# Nanobody replacements against a Pseudonocardiaceae DUF559 domain-containing protein

The target, a DUF559 domain-containing protein from Pseudonocardiaceae: MVDACRRLSRRIRLTTAHWNVTLASADGVIIGRPDAWYDDVGLAWEIDSRAFHYGPRDYERTLARNSRYAAAGILVVQTLPARLRDNPEAVAAELEKAHRAAAARPRPPVRIVEGS

The starting nanobody (VHH): QVQLVESGGGLVQAGGSLRLSCTASGRTSGIDAMAWFRQAPGKEREFLATVLWSGDGTYYMDSVKGRFTISRDKGKNTVYLQMDSLKPEDTAVYYCTAMELGPPNGHYWGQGTQVTVSS

The site comprised two target loop segments, A26 to I30 and V113 to E114, the strand residues T22, A24 and R111, and a helical patch with E60, R61 and R68. The binder's CDR2 and nearby framework covered the loops and strands, while CDR3 reached from target I30 to the helical patch. Numbering is sequential along each chain and follows no antibody scheme.

All structures and binding effects here were computed, and none was tested experimentally.

## Round 1: L52P

Predicted binding deteriorated after L52P, so the starting design stayed. In CDR2, L52 had rested against target T22, I30 and V113, whereas the proline variant could not be placed reliably. Proline has less reach and restricts the backbone, and either could have disrupted that packing.

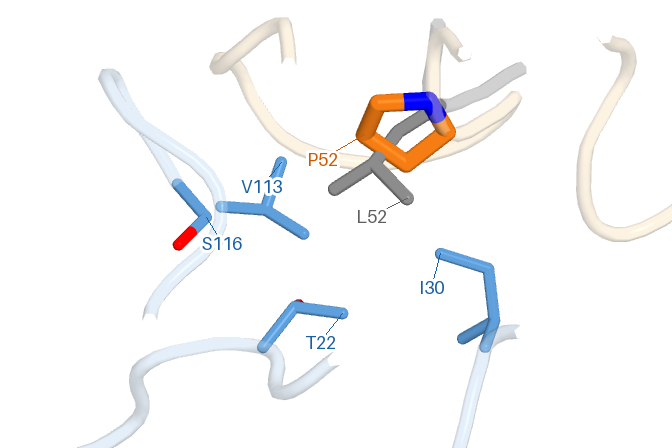
L52P laid onto the earlier pose, with the old side chain gray, the new one orange, and target T22, I30 and V113 blue. These views use one predicted model apiece and draw its polar contacts as dashes; only those that persist from model to model count as bonds in the text.

## Round 2: T58K

Predicted affinity with T58K was essentially unaltered, and threonine was retained. Both residues at this CDR2 position made a backbone-to-backbone hydrogen bond with target E114, which probably explains why the side chain mattered little. Elsewhere, binder A33 gained contact with target I30, and binder Y59 lost contact with target G28.

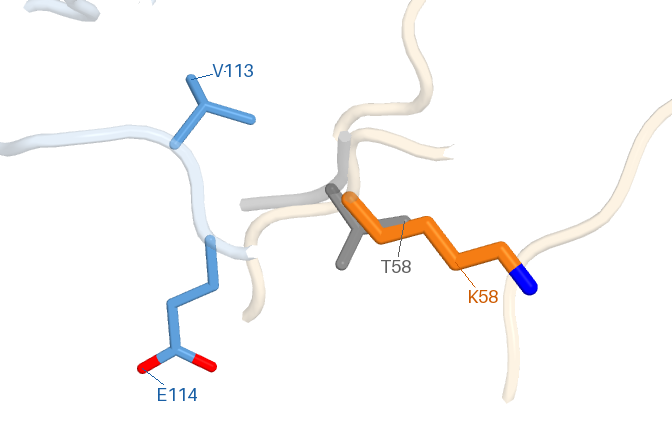
T58K beside target V113 and E114.

## Round 3: L101V

Following L101V, the target was expected to be bound less well than by the starting design, so leucine stayed. In CDR3, L101 had packed against target I30 and R68, with its backbone hydrogen-bonded to R68. Valine gave no dependable binding arrangement, perhaps because it is too short to span both residues.

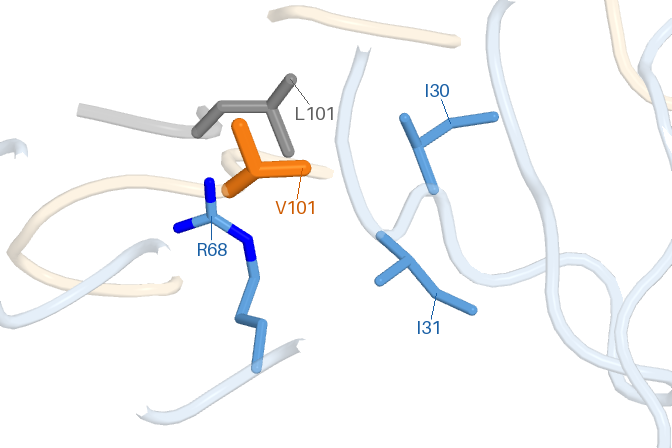
L101V with target I30, I31 and R68.

## Round 4: Y59I

When Y59I was applied, predicted binding went up sharply, making this the best design so far. The CDR2 tyrosine had touched target A24, G28, R111 and V113 and hydrogen-bonded to the backbone of A26. Isoleucine packed only against R111, but the backbone of binder Y60 gained a hydrogen bond to that arginine, and binder A33 met target I30.

The smaller, strand-favoring side chain may have let the neighboring backbone settle against the target, outweighing the contacts it gave up.

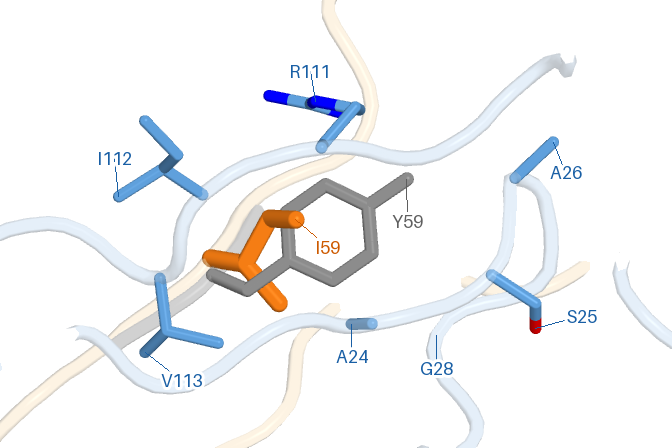
Y59I among target A24, A26, G28, R111 and V113.

## Round 5: L52K

L52K gave a binder predicted to be about as tight as the best design so far, and it was not kept. Lysine preserved leucine's packing against target T22 and V113, lost I30, and added a hydrogen bond to T22. Its flexible hydrocarbon stem plausibly stood in for part of the leucine. In CDR3, P103 also reached target A64, and N105 hydrogen-bonded to target R68 and the A64 backbone.

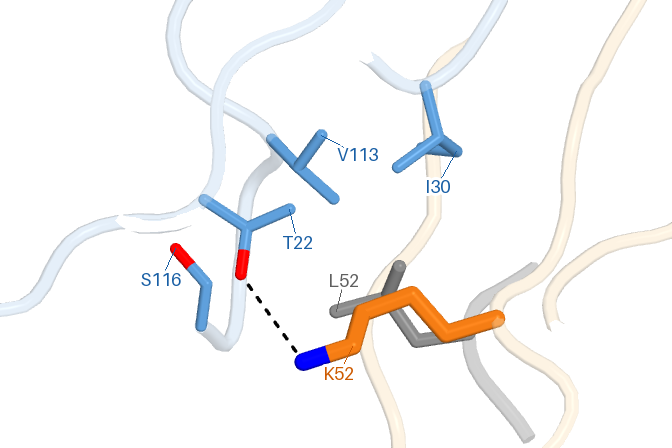
L52K near target T22, I30 and V113.

## Round 6: L101F

Modelled binding deteriorated greatly after L101F, which was dropped. Leucine's fit against target I30 and R68 gave way to a complex too uncertain to interpret. Phenylalanine is also hydrophobic, so the likely problem was the size or flatness of its ring.

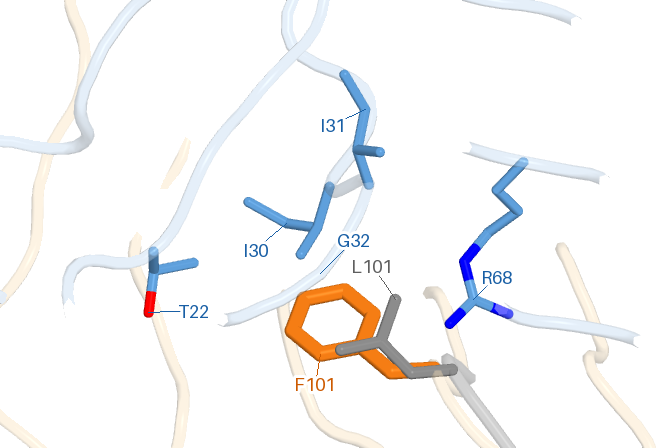
L101F superimposed on the earlier pose, with target I30, I31 and R68.

## Round 7: I59Q

Predicted affinity with I59Q was compromised, and isoleucine stayed. Glutamine exchanged packing against target R111 for a hydrogen bond to the backbone of target S25. The binder shifted, and its Y60 backbone lost the bond to R111. The new polar contact may have drawn CDR2 out of a more favorable position.

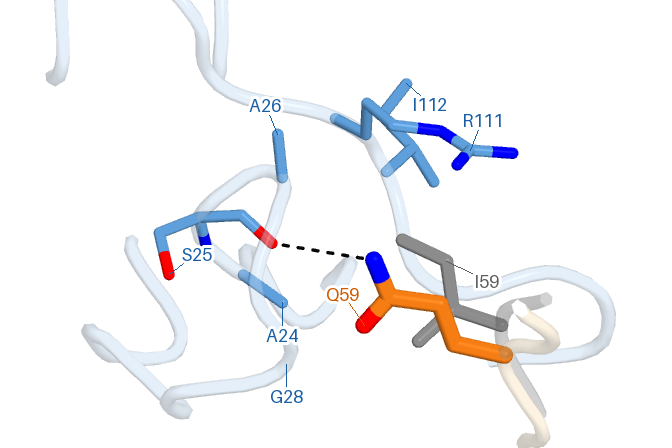
I59Q with target A24, S25 and R111.

## Round 8: L101A

Following L101A, the target was expected to be bound far more weakly than by the best design so far, so leucine remained. No convincing pose emerged, and a methyl group could hardly replace leucine's packing against target I30 and R68. Taken with valine and phenylalanine, this suggested a position selective for both length and shape.

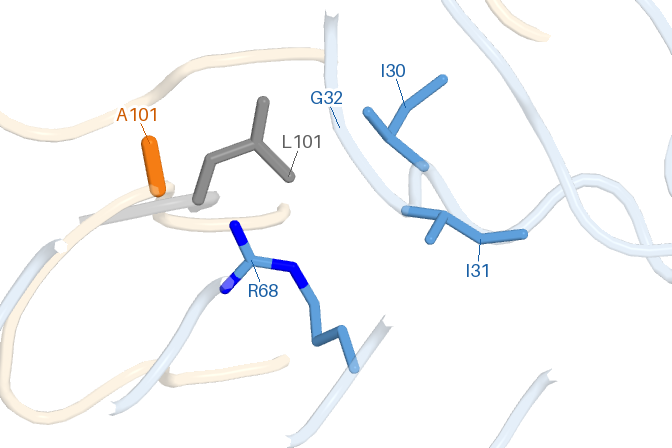
L101A beside target I30, I31 and R68.

## Round 9: L52H

With L52H applied, computed binding went down steeply, and the replacement was discarded. The variant had no trustworthy placement on the target. Histidine's rigid, polar ring probably could not adapt to target T22, I30 and V113 as the chains of leucine and lysine had.

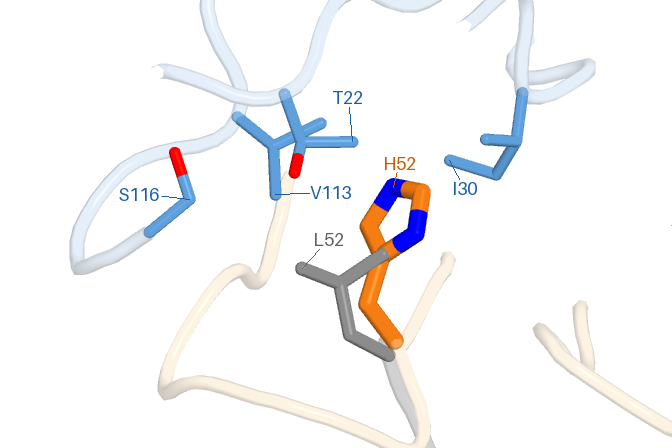
L52H laid onto the earlier pose, near target T22, I30 and V113.

## Round 10: T50N/G57H

T50N/G57H gave a binder predicted to be looser than the best design so far, and neither CDR2 replacement was kept. Like threonine, N50 hydrogen-bonded to the backbone of target G28 and packed against I30. Binder G57 had only grazed target V113 through S116, while histidine leaned on V113.

The binder adopted a different pose, so those local contacts did not mean an intact interface. The loss could not be assigned to either replacement alone.

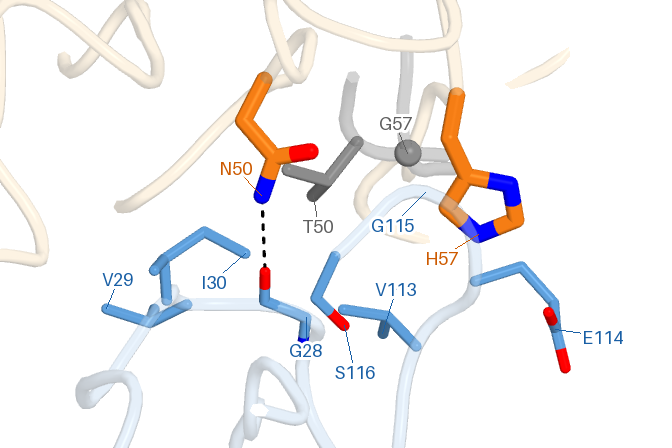
T50N/G57H with target G28, I30 and V113 through S116.

## Round 11: L52F

Predicted binding deteriorated severely after L52F, so leucine stayed. Its contacts with target T22, I30 and V113 gave way to an unreliable pose. Since a nonpolar ring also fared badly, histidine's trouble probably involved shape and could not be blamed on polarity alone.

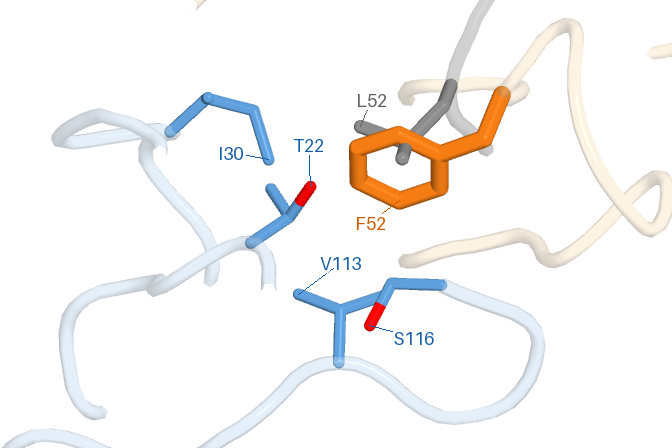
L52F beside target T22, I30 and V113.

## Round 12: L52H/I59H

Modelled affinity with L52H/I59H was heavily compromised, and the pair was dropped. It replaced the side chains facing target T22, I30, V113 and R111, and no credible complex resulted. L52H had been very damaging alone, so this said little about histidine at binder position 59.

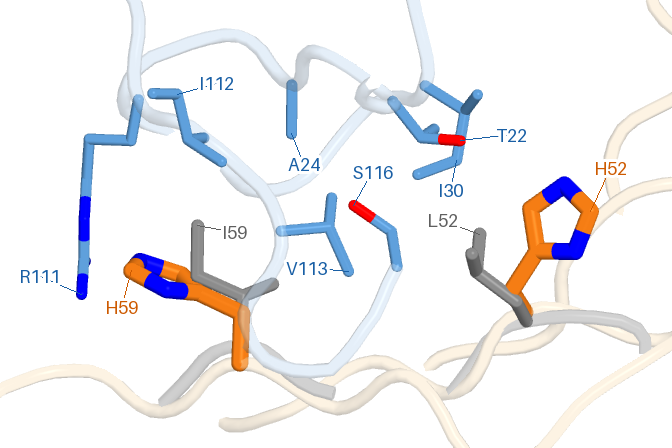
L52H/I59H superimposed on the earlier pose, with target T22, I30, R111 and V113.

## Round 13: M99Q

Following M99Q, the target was expected to be bound better, and the replacement joined Y59I in the best design so far. In CDR3, glutamine preserved methionine's packing against target V29 and I30 and added a hydrogen bond to the I30 backbone, although binder A33 lost its contact with I30.

Even hydrophobic residues have polar backbones. Glutamine probably helped by offering that backbone an amide while keeping roughly methionine's reach.

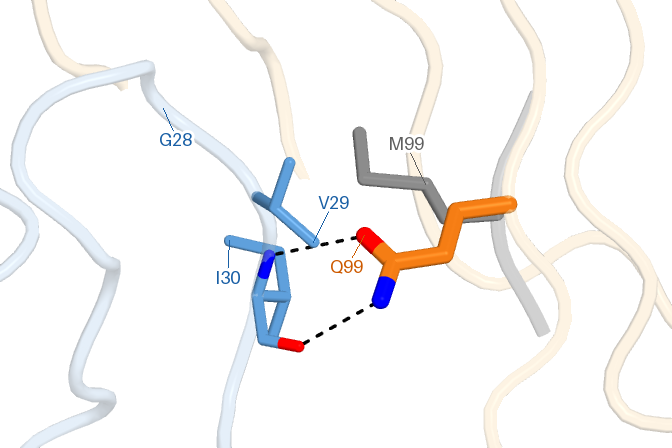
M99Q alongside target G28, V29 and I30.

## Round 14: L52W/G57R

When L52W/G57R was applied, predicted binding went down, and neither replacement was carried forward. Of leucine's target partners, tryptophan kept only I30. Arginine replaced glycine's glancing contacts with a salt bridge to target E114, but also sat near the positive charge of target R33.

The pose shifted. Binder D32 gained a salt bridge with target R61, and binder I59 reached target V113 and E114. Meanwhile, binder F47 lost target D27, and binder T50 lost both its hydrogen bond to G28 and its packing against I30. The weakened hold on that target loop may have outweighed the gains.

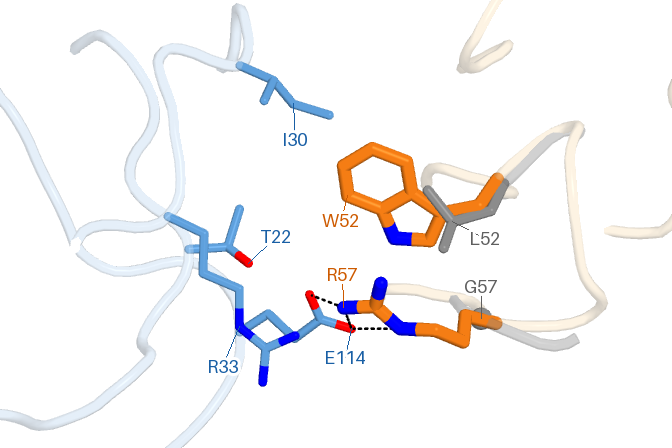
L52W/G57R with the old binder laid onto the new pose, showing target T22, I30, R33 and E114.

## Round 15: G55R/G106P

G55R/G106P gave a binder predicted to be tighter, and both replacements entered the best design so far. Neither glycine had made lasting contact with the target. In CDR2, R55 now packed against target R33 despite their like charges, as arginines can when their flat ends stack.

P106 made no consistent contact either, but nearby P103 gained packing against target R61 and A64, and binder N105 hydrogen-bonded to the A64 backbone. Proline may have stiffened CDR3 in a useful shape, although neither replacement was tested alone.

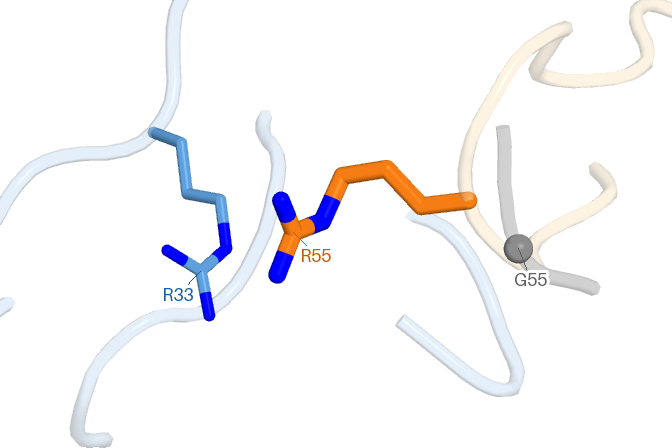
G55R beside target R33.

## Round 16: P104G

Computed binding remained comparable after P104G, and proline was retained. This CDR3 proline had no persistent target contact, and glycine merely brushed target A64. Binder P103 lost its packing against target R61 and A64, while binder Q99 took over from H107 against target V29. The loop apparently tolerated some redistribution of its contacts.

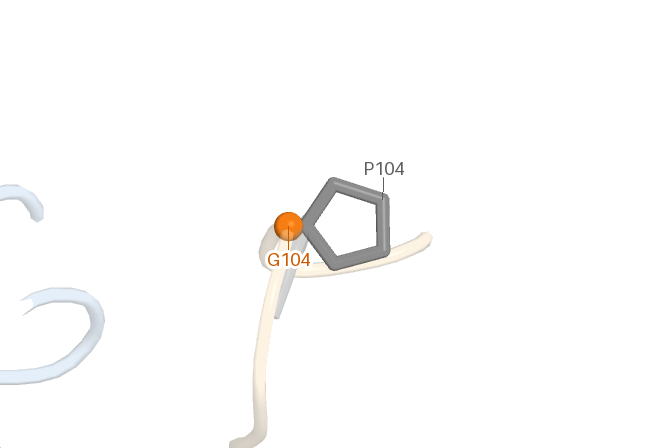
P104G, with no target residue close enough to be drawn.

## Round 17: G57S

Predicted affinity with G57S was badly compromised, so glycine stayed. Serine skimmed target V113, E114 and G115 much as glycine had, though it no longer reached S116, and binder R55 lost its packing against target R33. These modest changes did not explain so large a drop. CDR2 may need a backbone conformation here that glycine adopts most easily.

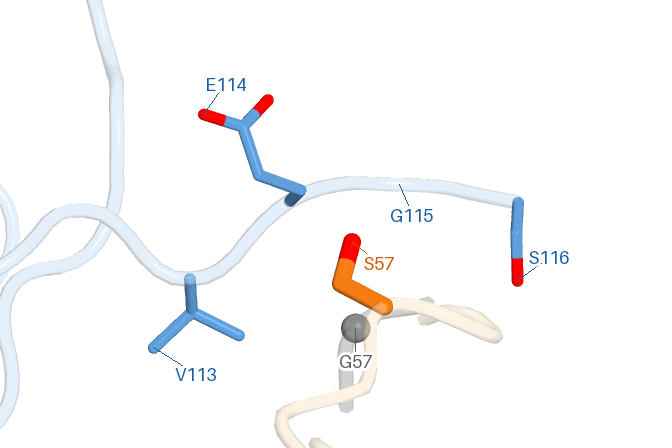
G57S near target V113, E114, G115 and S116.

## The resulting design and what this target wants

The best design overall came from round 15. It carried G55R/Y59I/M99Q/G106P, had a confidently modelled interface, and was predicted to bind far better than the starting nanobody.

Its sequence: QVQLVESGGGLVQAGGSLRLSCTASGRTSGIDAMAWFRQAPGKEREFLATVLWSRDGTIYMDSVKGRFTISRDKGKNTVYLQMDSLKPEDTAVYYCTAQELGPPNPHYWGQGTQVTVSS

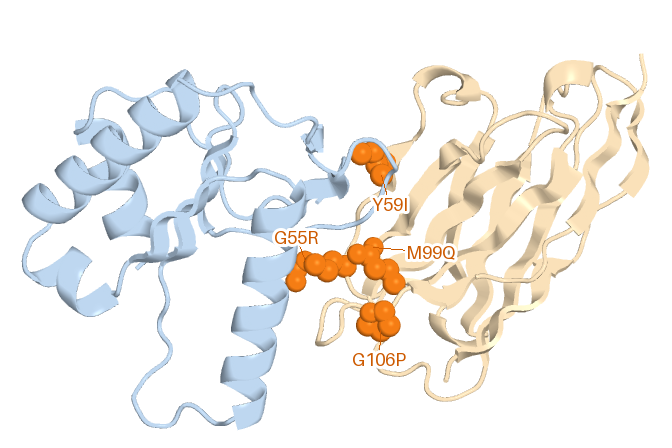
The whole final complex, with the target pale blue, the binder pale orange, and side chains that differ from the start as orange spheres.

The predictions favored a binder that surrounded target I30 with T50, L52, Q99 and L101. Leucine was preferred to every alternative tried at 101, while 52 accepted a flexible chain without a ring, either leucine or lysine. At binder position 59, compact, hydrophobic isoleucine against target R111 did better than tyrosine or glutamine.

Hydrogen bonds involving backbone ran throughout the favored interface: binder T50 to target G28, Q99 to I30, T58 to E114, Y60 to R111, L101 to R68 and N105 to A64. Glutamine at 99 combined such a bond with packing. The binder's R55/P106 pair was favored together, with added contact at target R33 and the helical patch. In the framework, F47 covered target D27 and G28, and D62 and K65 formed salt bridges with target R111 and E114, though these positions were never varied.

The predictions argued against rings at binder position 52, smaller or aromatic residues at 101, and replacing G57, for which serine was the only isolated test. They also disfavored replacements that gained new contacts while moving the binder out of its established pose.